# Mutations in a minibinder against a Deinococcus DUF5666 domain-containing protein

Target sequence: MLCAALLALSPVAQASTPQPITLKLLREGVLLSGTLKLSRSDELLGVWSSAGRARLMRCEPRCKVVSSLPVPGTLTVGPDARARVVLGGTFKVGQRVGLVFRLKNSQILSVQAVVTR

Starting minibinder, 81 residues: NAESFDEIVSKLFAENSGEIEKIMNKLAADGSPEGQKKLFAFMDLQDEFLDYLEANRKKLSPEDIREAFAEFMKKLRALVQ

In silico complex, binder last:
Amino acid sequence: MLCAALLALSPVAQASTPQPITLKLLREGVLLSGTLKLSRSDELLGVWSSAGRARLMRCEPRCKVVSSLPVPGTLTVGPDARARVVLGGTFKVGQRVGLVFRLKNSQILSVQAVVTR
Amino acid sequence: NAESFDEIVSKLFAENSGEIEKIMNKLAADGSPEGQKKLFAFMDLQDEFLDYLEANRKKLSPEDIREAFAEFMKKLRALVQ
Repeated sequence: MLCAALLALSPVAQASTPQPITLKLLREGVLLSGTLKLSRSDELLGVWSSAGRARLMRCEPRCKVVSSLPVPGTLTVGPDARARVVLGGTFKVGQRVGLVFRLKNSQILSVQAVVTR
Repeated sequence: NAESFDEIVSKLFAENSGEIEKIMNKLAADGSPEGQKKLFAFMDLQDEFLDYLEANRKKLSPEDIREAFAEFMKKLRALVQ
């Protein structure tokens, strides 16, 4: 039973929740796709990468840039979601990109995401 | 000029993306209050730099952009020293 104890020492406080974020390639950037699941409801204040800060959008149905996105336990983002997170820059399919999520109450969540077509 | 403002900025970030990513990941992995403070500083430095570039888009020469980017990188490196 030692394997479970070793995994409990992960430096990411909320890494135990599944958060499979991918980056869908766009003409001039990437679109985050997936679901952010938190143990408590929170508010996403921003997402940063080596390429800068992403734009947060709500689409109802037209998209507008917003300063934050509510995460009532979960937040689904993607091309078919009402919430979108867009990161500008030049990317390649297969590239791993580090993302840092700033949350209002939990502060920081760090993930690695892969660029897909 | 053949190179636009957007092309110059995009190229500078692409050329330095590996180093910026390493700095960000090191700060994010620290986990201490000091590391978290420096990660917030990283976010602020990026935001301030990009806001500066956009606010001065019409006034900055290509060389001005490169010098500002070099200064931005110096500040990032200082976070991990």

The site on the target, a DUF5666 domain-containing protein from Deinococcus, comprised strand residues such as W48, G98, V100 and R102, the S49 to R53 loop, and nearby Q107 and I108. Binder helix 1 contacted it through I20, E21 and M24, and helix 2 through Q36, L39, F40, M43, Q46 and D47.

All structures and affinities described here were computed, and none was measured. Each mutant was made from the best design so far, called the working design, and compared with it.

## 1. S17->L

S17->L lowered predicted affinity and was not kept. In helix 1, the serine had only grazed target S50, whereas leucine packed against S50 and A51. Elsewhere, binder Q36 stopped packing against target Q107. The added nonpolar contact may have been a poor match for this small, partly polar stretch of loop.

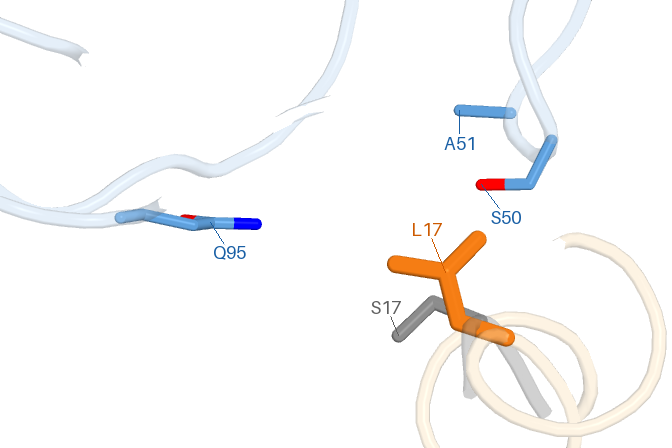
S17->L is shown near target S50, A51 and Q95, with the old side chain in gray, the new one in orange and target residues in blue. Each close-up shows one of several predicted models, with close polar atoms joined by dashes; the text follows the consensus of the predictions, so the two can differ.

## 2. Q36->M

With Q36->M, predicted affinity was higher. The helix 2 glutamine had hydrogen-bonded to and packed against target Q107, while methionine lay against I108 instead. A flexible hydrophobic side chain covering an isoleucine was probably worth more than a polar pairing that competes with water. This mutant became the working design.

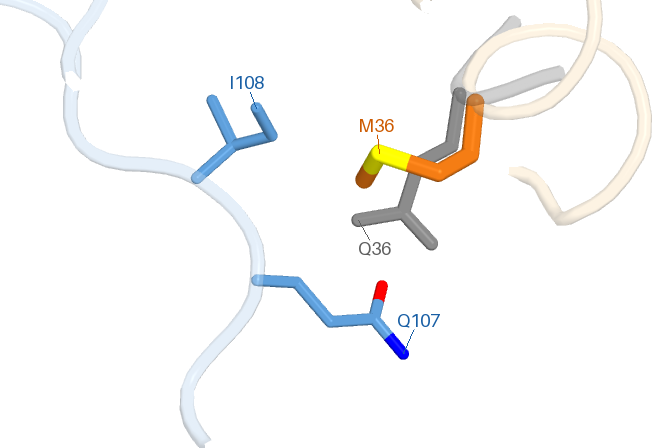
Q36->M is shown with target Q107 and I108.

## 3. M24->G and F40->V

Together, M24->G and F40->V sharply decreased predicted affinity, and the binder could not be placed reliably. Binder M24 had packed against target S49, G98 and V100, and F40 against R102 and I108. Both mutations removed hydrophobic bulk, and glycine also tends to destabilize helices, but their effects could not be separated. Neither was kept.

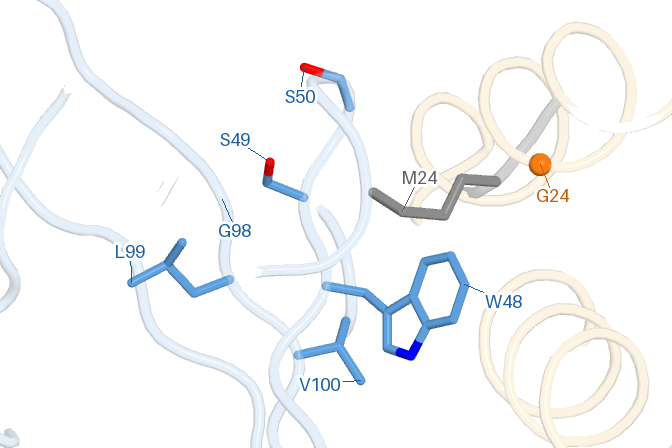
M24->G is shown with target W48, S49, S50, G98, L99 and V100.

## 4. L39->Y and Q46->E

The mutant carrying L39->Y and Q46->E had much lower predicted affinity and an uncertain binding mode, and was set aside. Binder L39 had packed against target I108, while Q46 touched G52 and hydrogen-bonded to the S49 backbone. Tyrosine may have been too large, or glutamate, which lacks the amide's hydrogen-bond donor, may have suited the loop backbone poorly.

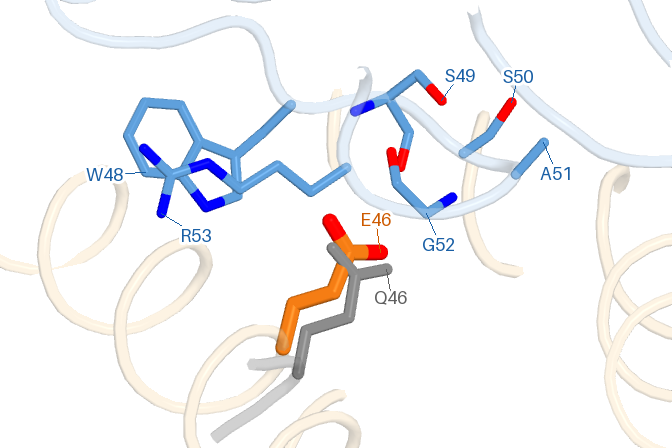
Q46->E is shown with target residues W48 through R53.

## 5. I20->T and D47->Y

Predicted affinity fell steeply with I20->T and D47->Y, leaving no dependable model of the complex. Binder I20 had rested against target S50. D47 had packed against and hydrogen-bonded to target W48 and formed a salt bridge with R53. Threonine offers less nonpolar surface and tyrosine has no charge, so either could have contributed. Both were dropped.

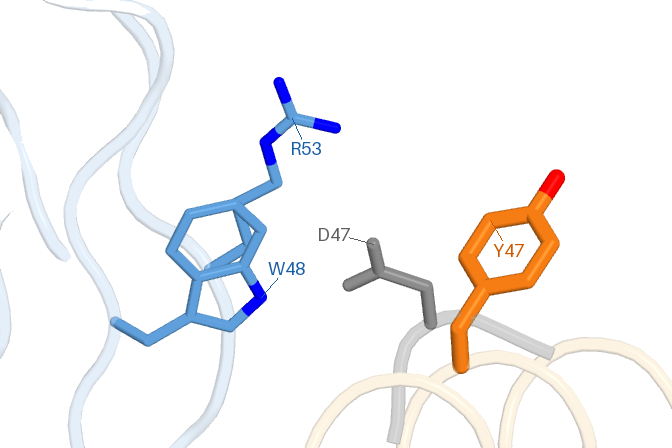
D47->Y is shown with target W48 and R53.

## 6. N25->S, M36->L and M43->Y

Combining N25->S, M36->L and M43->Y gave far lower predicted affinity, with no reliable placement, so the working design stood. Binder N25 had only brushed target G98 and Q112, M36 had covered I108, and M43 had nestled among W48, V100 and R102. A rigid ring at that central position could plausibly have crowded the interface, although no mutation was isolated.

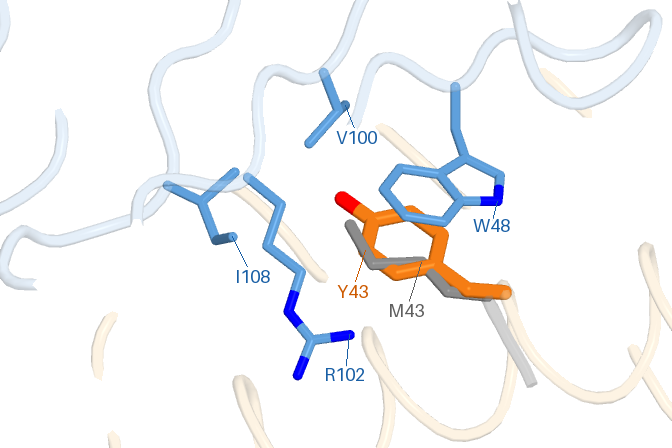
M43->Y is shown with target W48, V100, R102 and I108.

## 7. A28->M and F42->Q

A28->M with F42->Q greatly decreased predicted affinity and was discarded, the binder's position being unresolved. Binder A28 had made only marginal contact with target V100 and S110, as had F42 with S49. Those contacts did little to explain the result. Methionine may have needed more room than was available, or losing phenylalanine may have disturbed the binder's own packing.

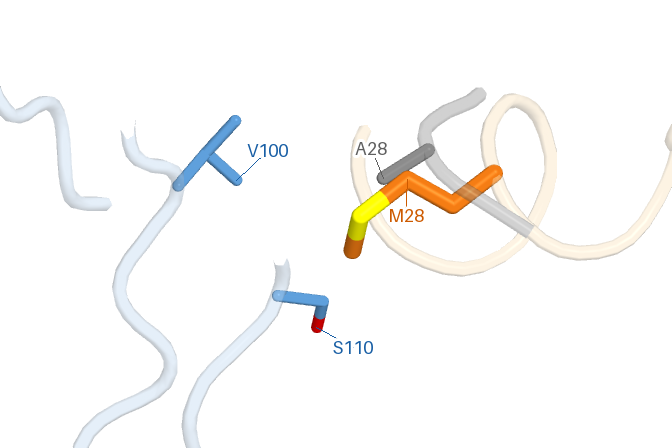
A28->M is shown with target V100 and S110.

## 8. L39->D

L39->D alone made predicted affinity much lower, and no trustworthy complex emerged. The leucine had supplied hydrophobic contact with target I108. Aspartate would put a charge against that nonpolar surface, where shedding water is costly, and it also favors helices less. Leucine was retained.

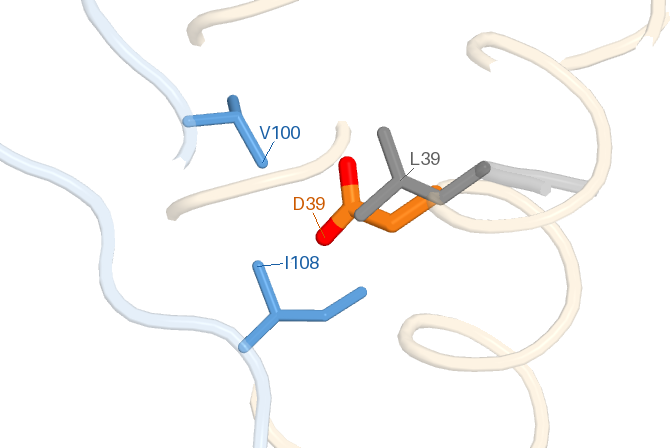
L39->D is shown with target V100 and I108.

## 9. D47->Y

On its own, D47->Y caused a large decrease in predicted affinity, again without a reliable binding mode. The short carboxylate had engaged both target W48 and the positive charge of R53, a role that a bulky, neutral ring probably could not fill. This mutation was enough to account for mutant 5, leaving the effect of I20->T unknown. Aspartate stayed.

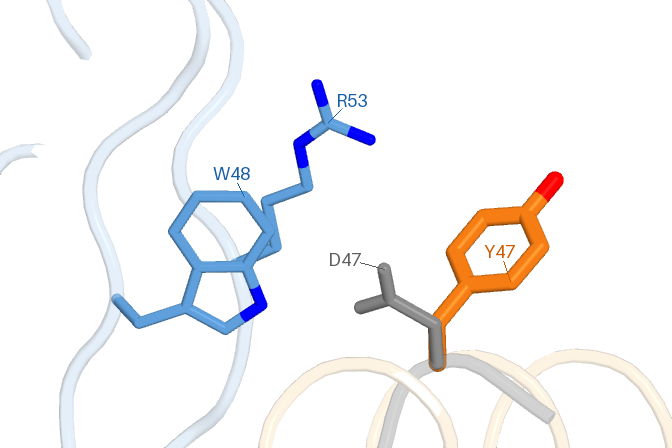
D47->Y is shown beside target W48 and R53.

## 10. N25->K and M73->I

Predicted affinity increased with N25->K and M73->I, and both entered the working design. Where asparagine had skimmed target G98 and Q112, the longer lysine hydrogen-bonded to Q112. Binder M24 also gained packing against target W48. Position 73, in helix 3, had no persistent target contact before or after. The lysine's reach offered one explanation, but an effect of isoleucine within the binder remained possible.

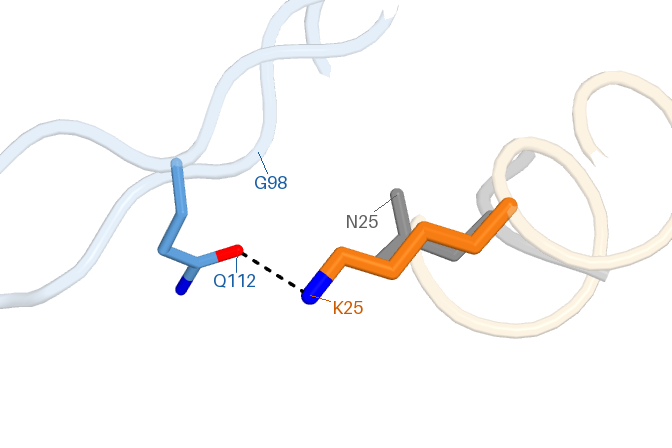
N25->K is shown with target G98 and Q112.

## 11. F40->Y

F40->Y gave lower predicted affinity and was not adopted here. Like phenylalanine, tyrosine packed against target R102 and I108, so the contact changes lay elsewhere. Binder E21 gained packing and a hydrogen bond with target S50, and the M43 backbone bonded to W48. However, binder M24 lost target W48, K25 lost its bond to Q112, and Q46 lost its bond to the S50 backbone. The added hydroxyl may have shifted how the helices sat.

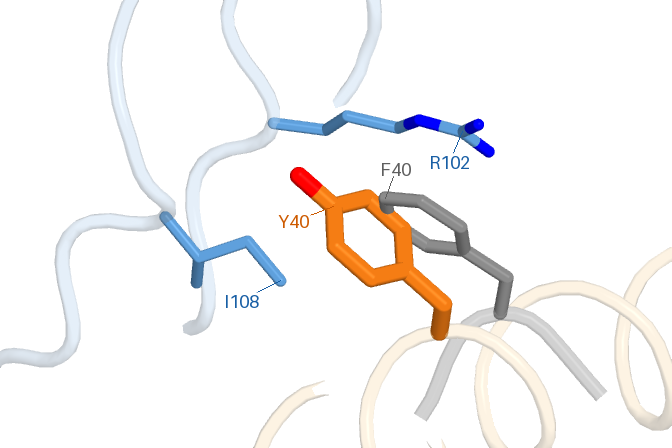
F40->Y is shown with target R102 and I108.

## 12. A28->Q, L39->I and M43->Q

The combination of A28->Q, L39->I and M43->Q decreased predicted affinity sharply, left the binder's placement uncertain and was rejected. It lengthened the side chain near target V100 and S110, moved a branch point beside I108, and put a polar amide where methionine had met W48, V100 and R102. Weaker hydrophobic packing was plausible, but no single mutation could be blamed.

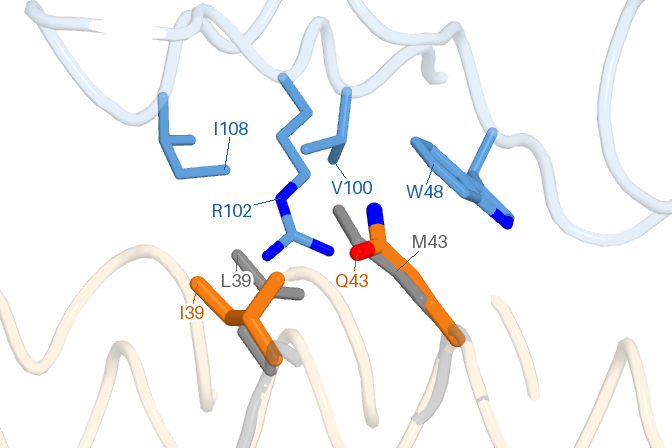
M43->Q and L39->I are shown with target W48, V100, R102 and I108, with the mutant laid onto the earlier design's pose.

## 13. I20->Q

For I20->Q, predicted affinity was far lower. Glutamine preserved the packing against target S50 and added a hydrogen bond to its backbone, and binder E21 also bonded to S50. Meanwhile, binder M24 lost target W48, and Q46 lost its bond to the S50 backbone. The new polar contacts apparently did not make up for losing a branched hydrophobic side chain, so isoleucine was kept.

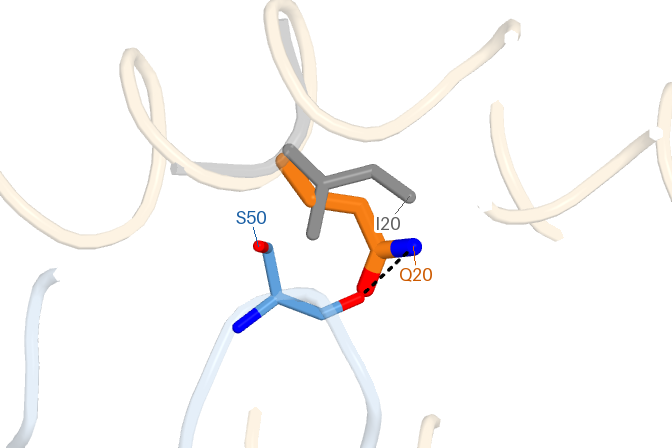
I20->Q is shown with target S50, with the old binder laid onto the new pose.

## 14. S32->T and F40->Y

S32->T paired with F40->Y lowered predicted affinity, and the working design was unchanged. Binder loop position 32 had no lasting target contact as either residue, and the ring at 40 still met target R102 and I108. Binder E21 gained contacts with target S50, and L39 with V100, but M24, K25 and Q46 suffered the same losses as in mutant 11. The resemblance suggested that tyrosine drove the decrease.

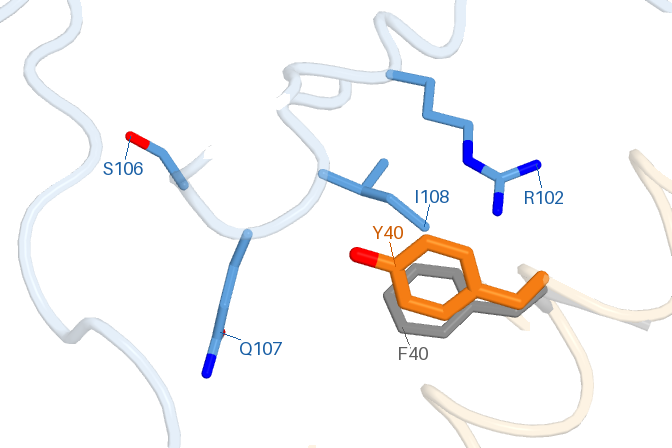
F40->Y is shown with target R102, S106, Q107 and I108, with the old binder laid onto the new pose.

## 15. S10->A

S10->A left predicted affinity essentially unchanged and was not carried forward. The serine's faint contact with target T90 disappeared with alanine, suggesting that this hydroxyl contributed little in this design.

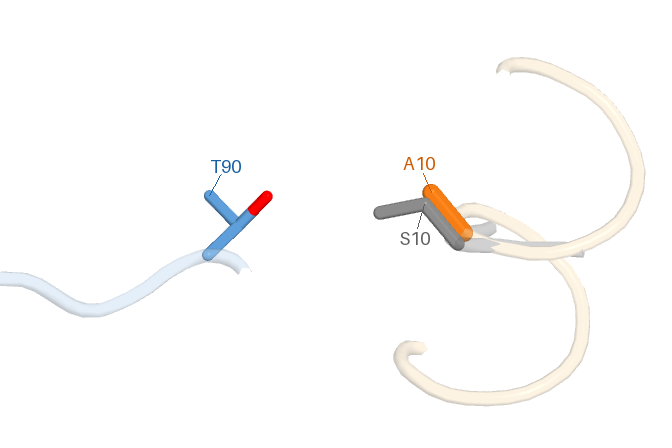
S10->A is shown with target T90.

## 16. A28->V, F40->Y and F72->Y

With A28->V, F40->Y and F72->Y, predicted affinity was higher, and all three joined the working design. Valine packed against target S110, which alanine had scarcely reached. Y40 still lay against target R102 and I108, while position 72 in helix 3 remained without stable target contact. Binder S10 gained a hydrogen bond to the target T90 backbone, F13 packed against G52, and E21 bonded to S50. The losses at binder M24, K25 and Q46 seen in mutant 11 recurred.

Because F40->Y alone had been unfavorable, the increase presumably required A28->V, F72->Y or both. Valine may have filled a small gap, but it was never tested separately.

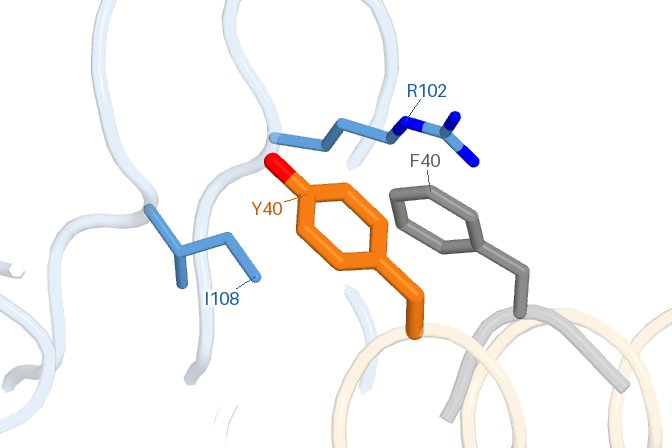
F40->Y is shown beside target R102 and I108.

## 17. E3->M and E67->K

Predicted affinity stayed about the same with E3->M and E67->K, and neither was kept. Neither the N-terminal loop position nor the helix 3 position made sustained contact with the target before or after, which probably explained the tolerance of these charge changes.

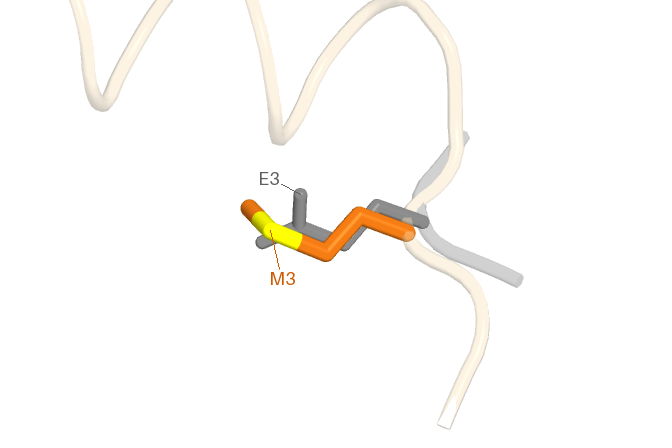
E3->M is shown, with no target residue close enough to be drawn.

## The final design and what the predictions favor

Mutant 16 was the best design overall, with a confidently modelled interface and far higher predicted affinity than the start. It carried N25->K, A28->V, Q36->M, F40->Y, F72->Y and M73->I.

Final sequence: NAESFDEIVSKLFAENSGEIEKIMKKLVADGSPEGMKKLYAFMDLQDEFLDYLEANRKKLSPEDIREAFAEYIKKLRALVQ

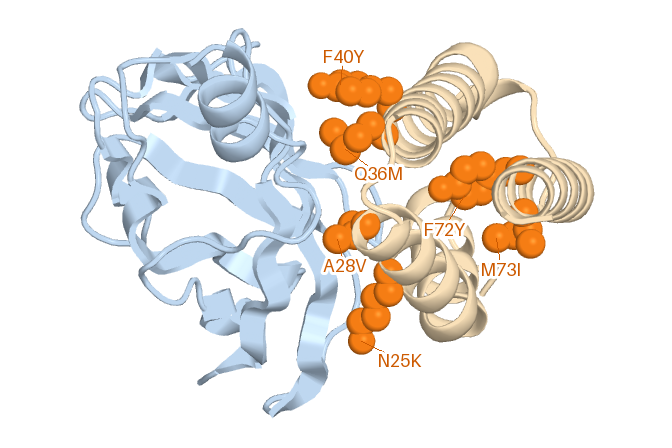
The whole final complex is shown with the target in pale blue, the binder in pale orange and side chains that differ from the start as orange spheres.

The predictions favored hydrophobic cover over target W48, V100 and I108, supplied by binder M24, M36, L39 and M43. Of these, methionine at 36 and leucine at 39 had support from single mutations. An aromatic ring at 40 lay against target R102 and I108, with tyrosine favored only alongside V28 and Y72. Position 28 accommodated compact valine against target S110, whereas longer side chains appeared only in combinations that fared poorly.

Around the target's S49 to R53 loop, the models favored hydrophobic I20 against S50 and a short acidic side chain, D47, to engage W48 and R53. Binder E21 and Q46 supplied hydrogen bonds to this loop, although neither was tested alone, and F13 and L50 packed along it. K25 arrived in a favorable pair but no longer bonded to target Q112 in the final model.

The predictions argued against a negative charge at binder position 39, a bulky neutral ring at 47, glutamine at 20 and, less strongly, leucine at 17. Extra contacts did not by themselves raise predicted affinity, so the favored approach was to preserve the hydrophobic patch and the salt bridge to target R53 before adding more.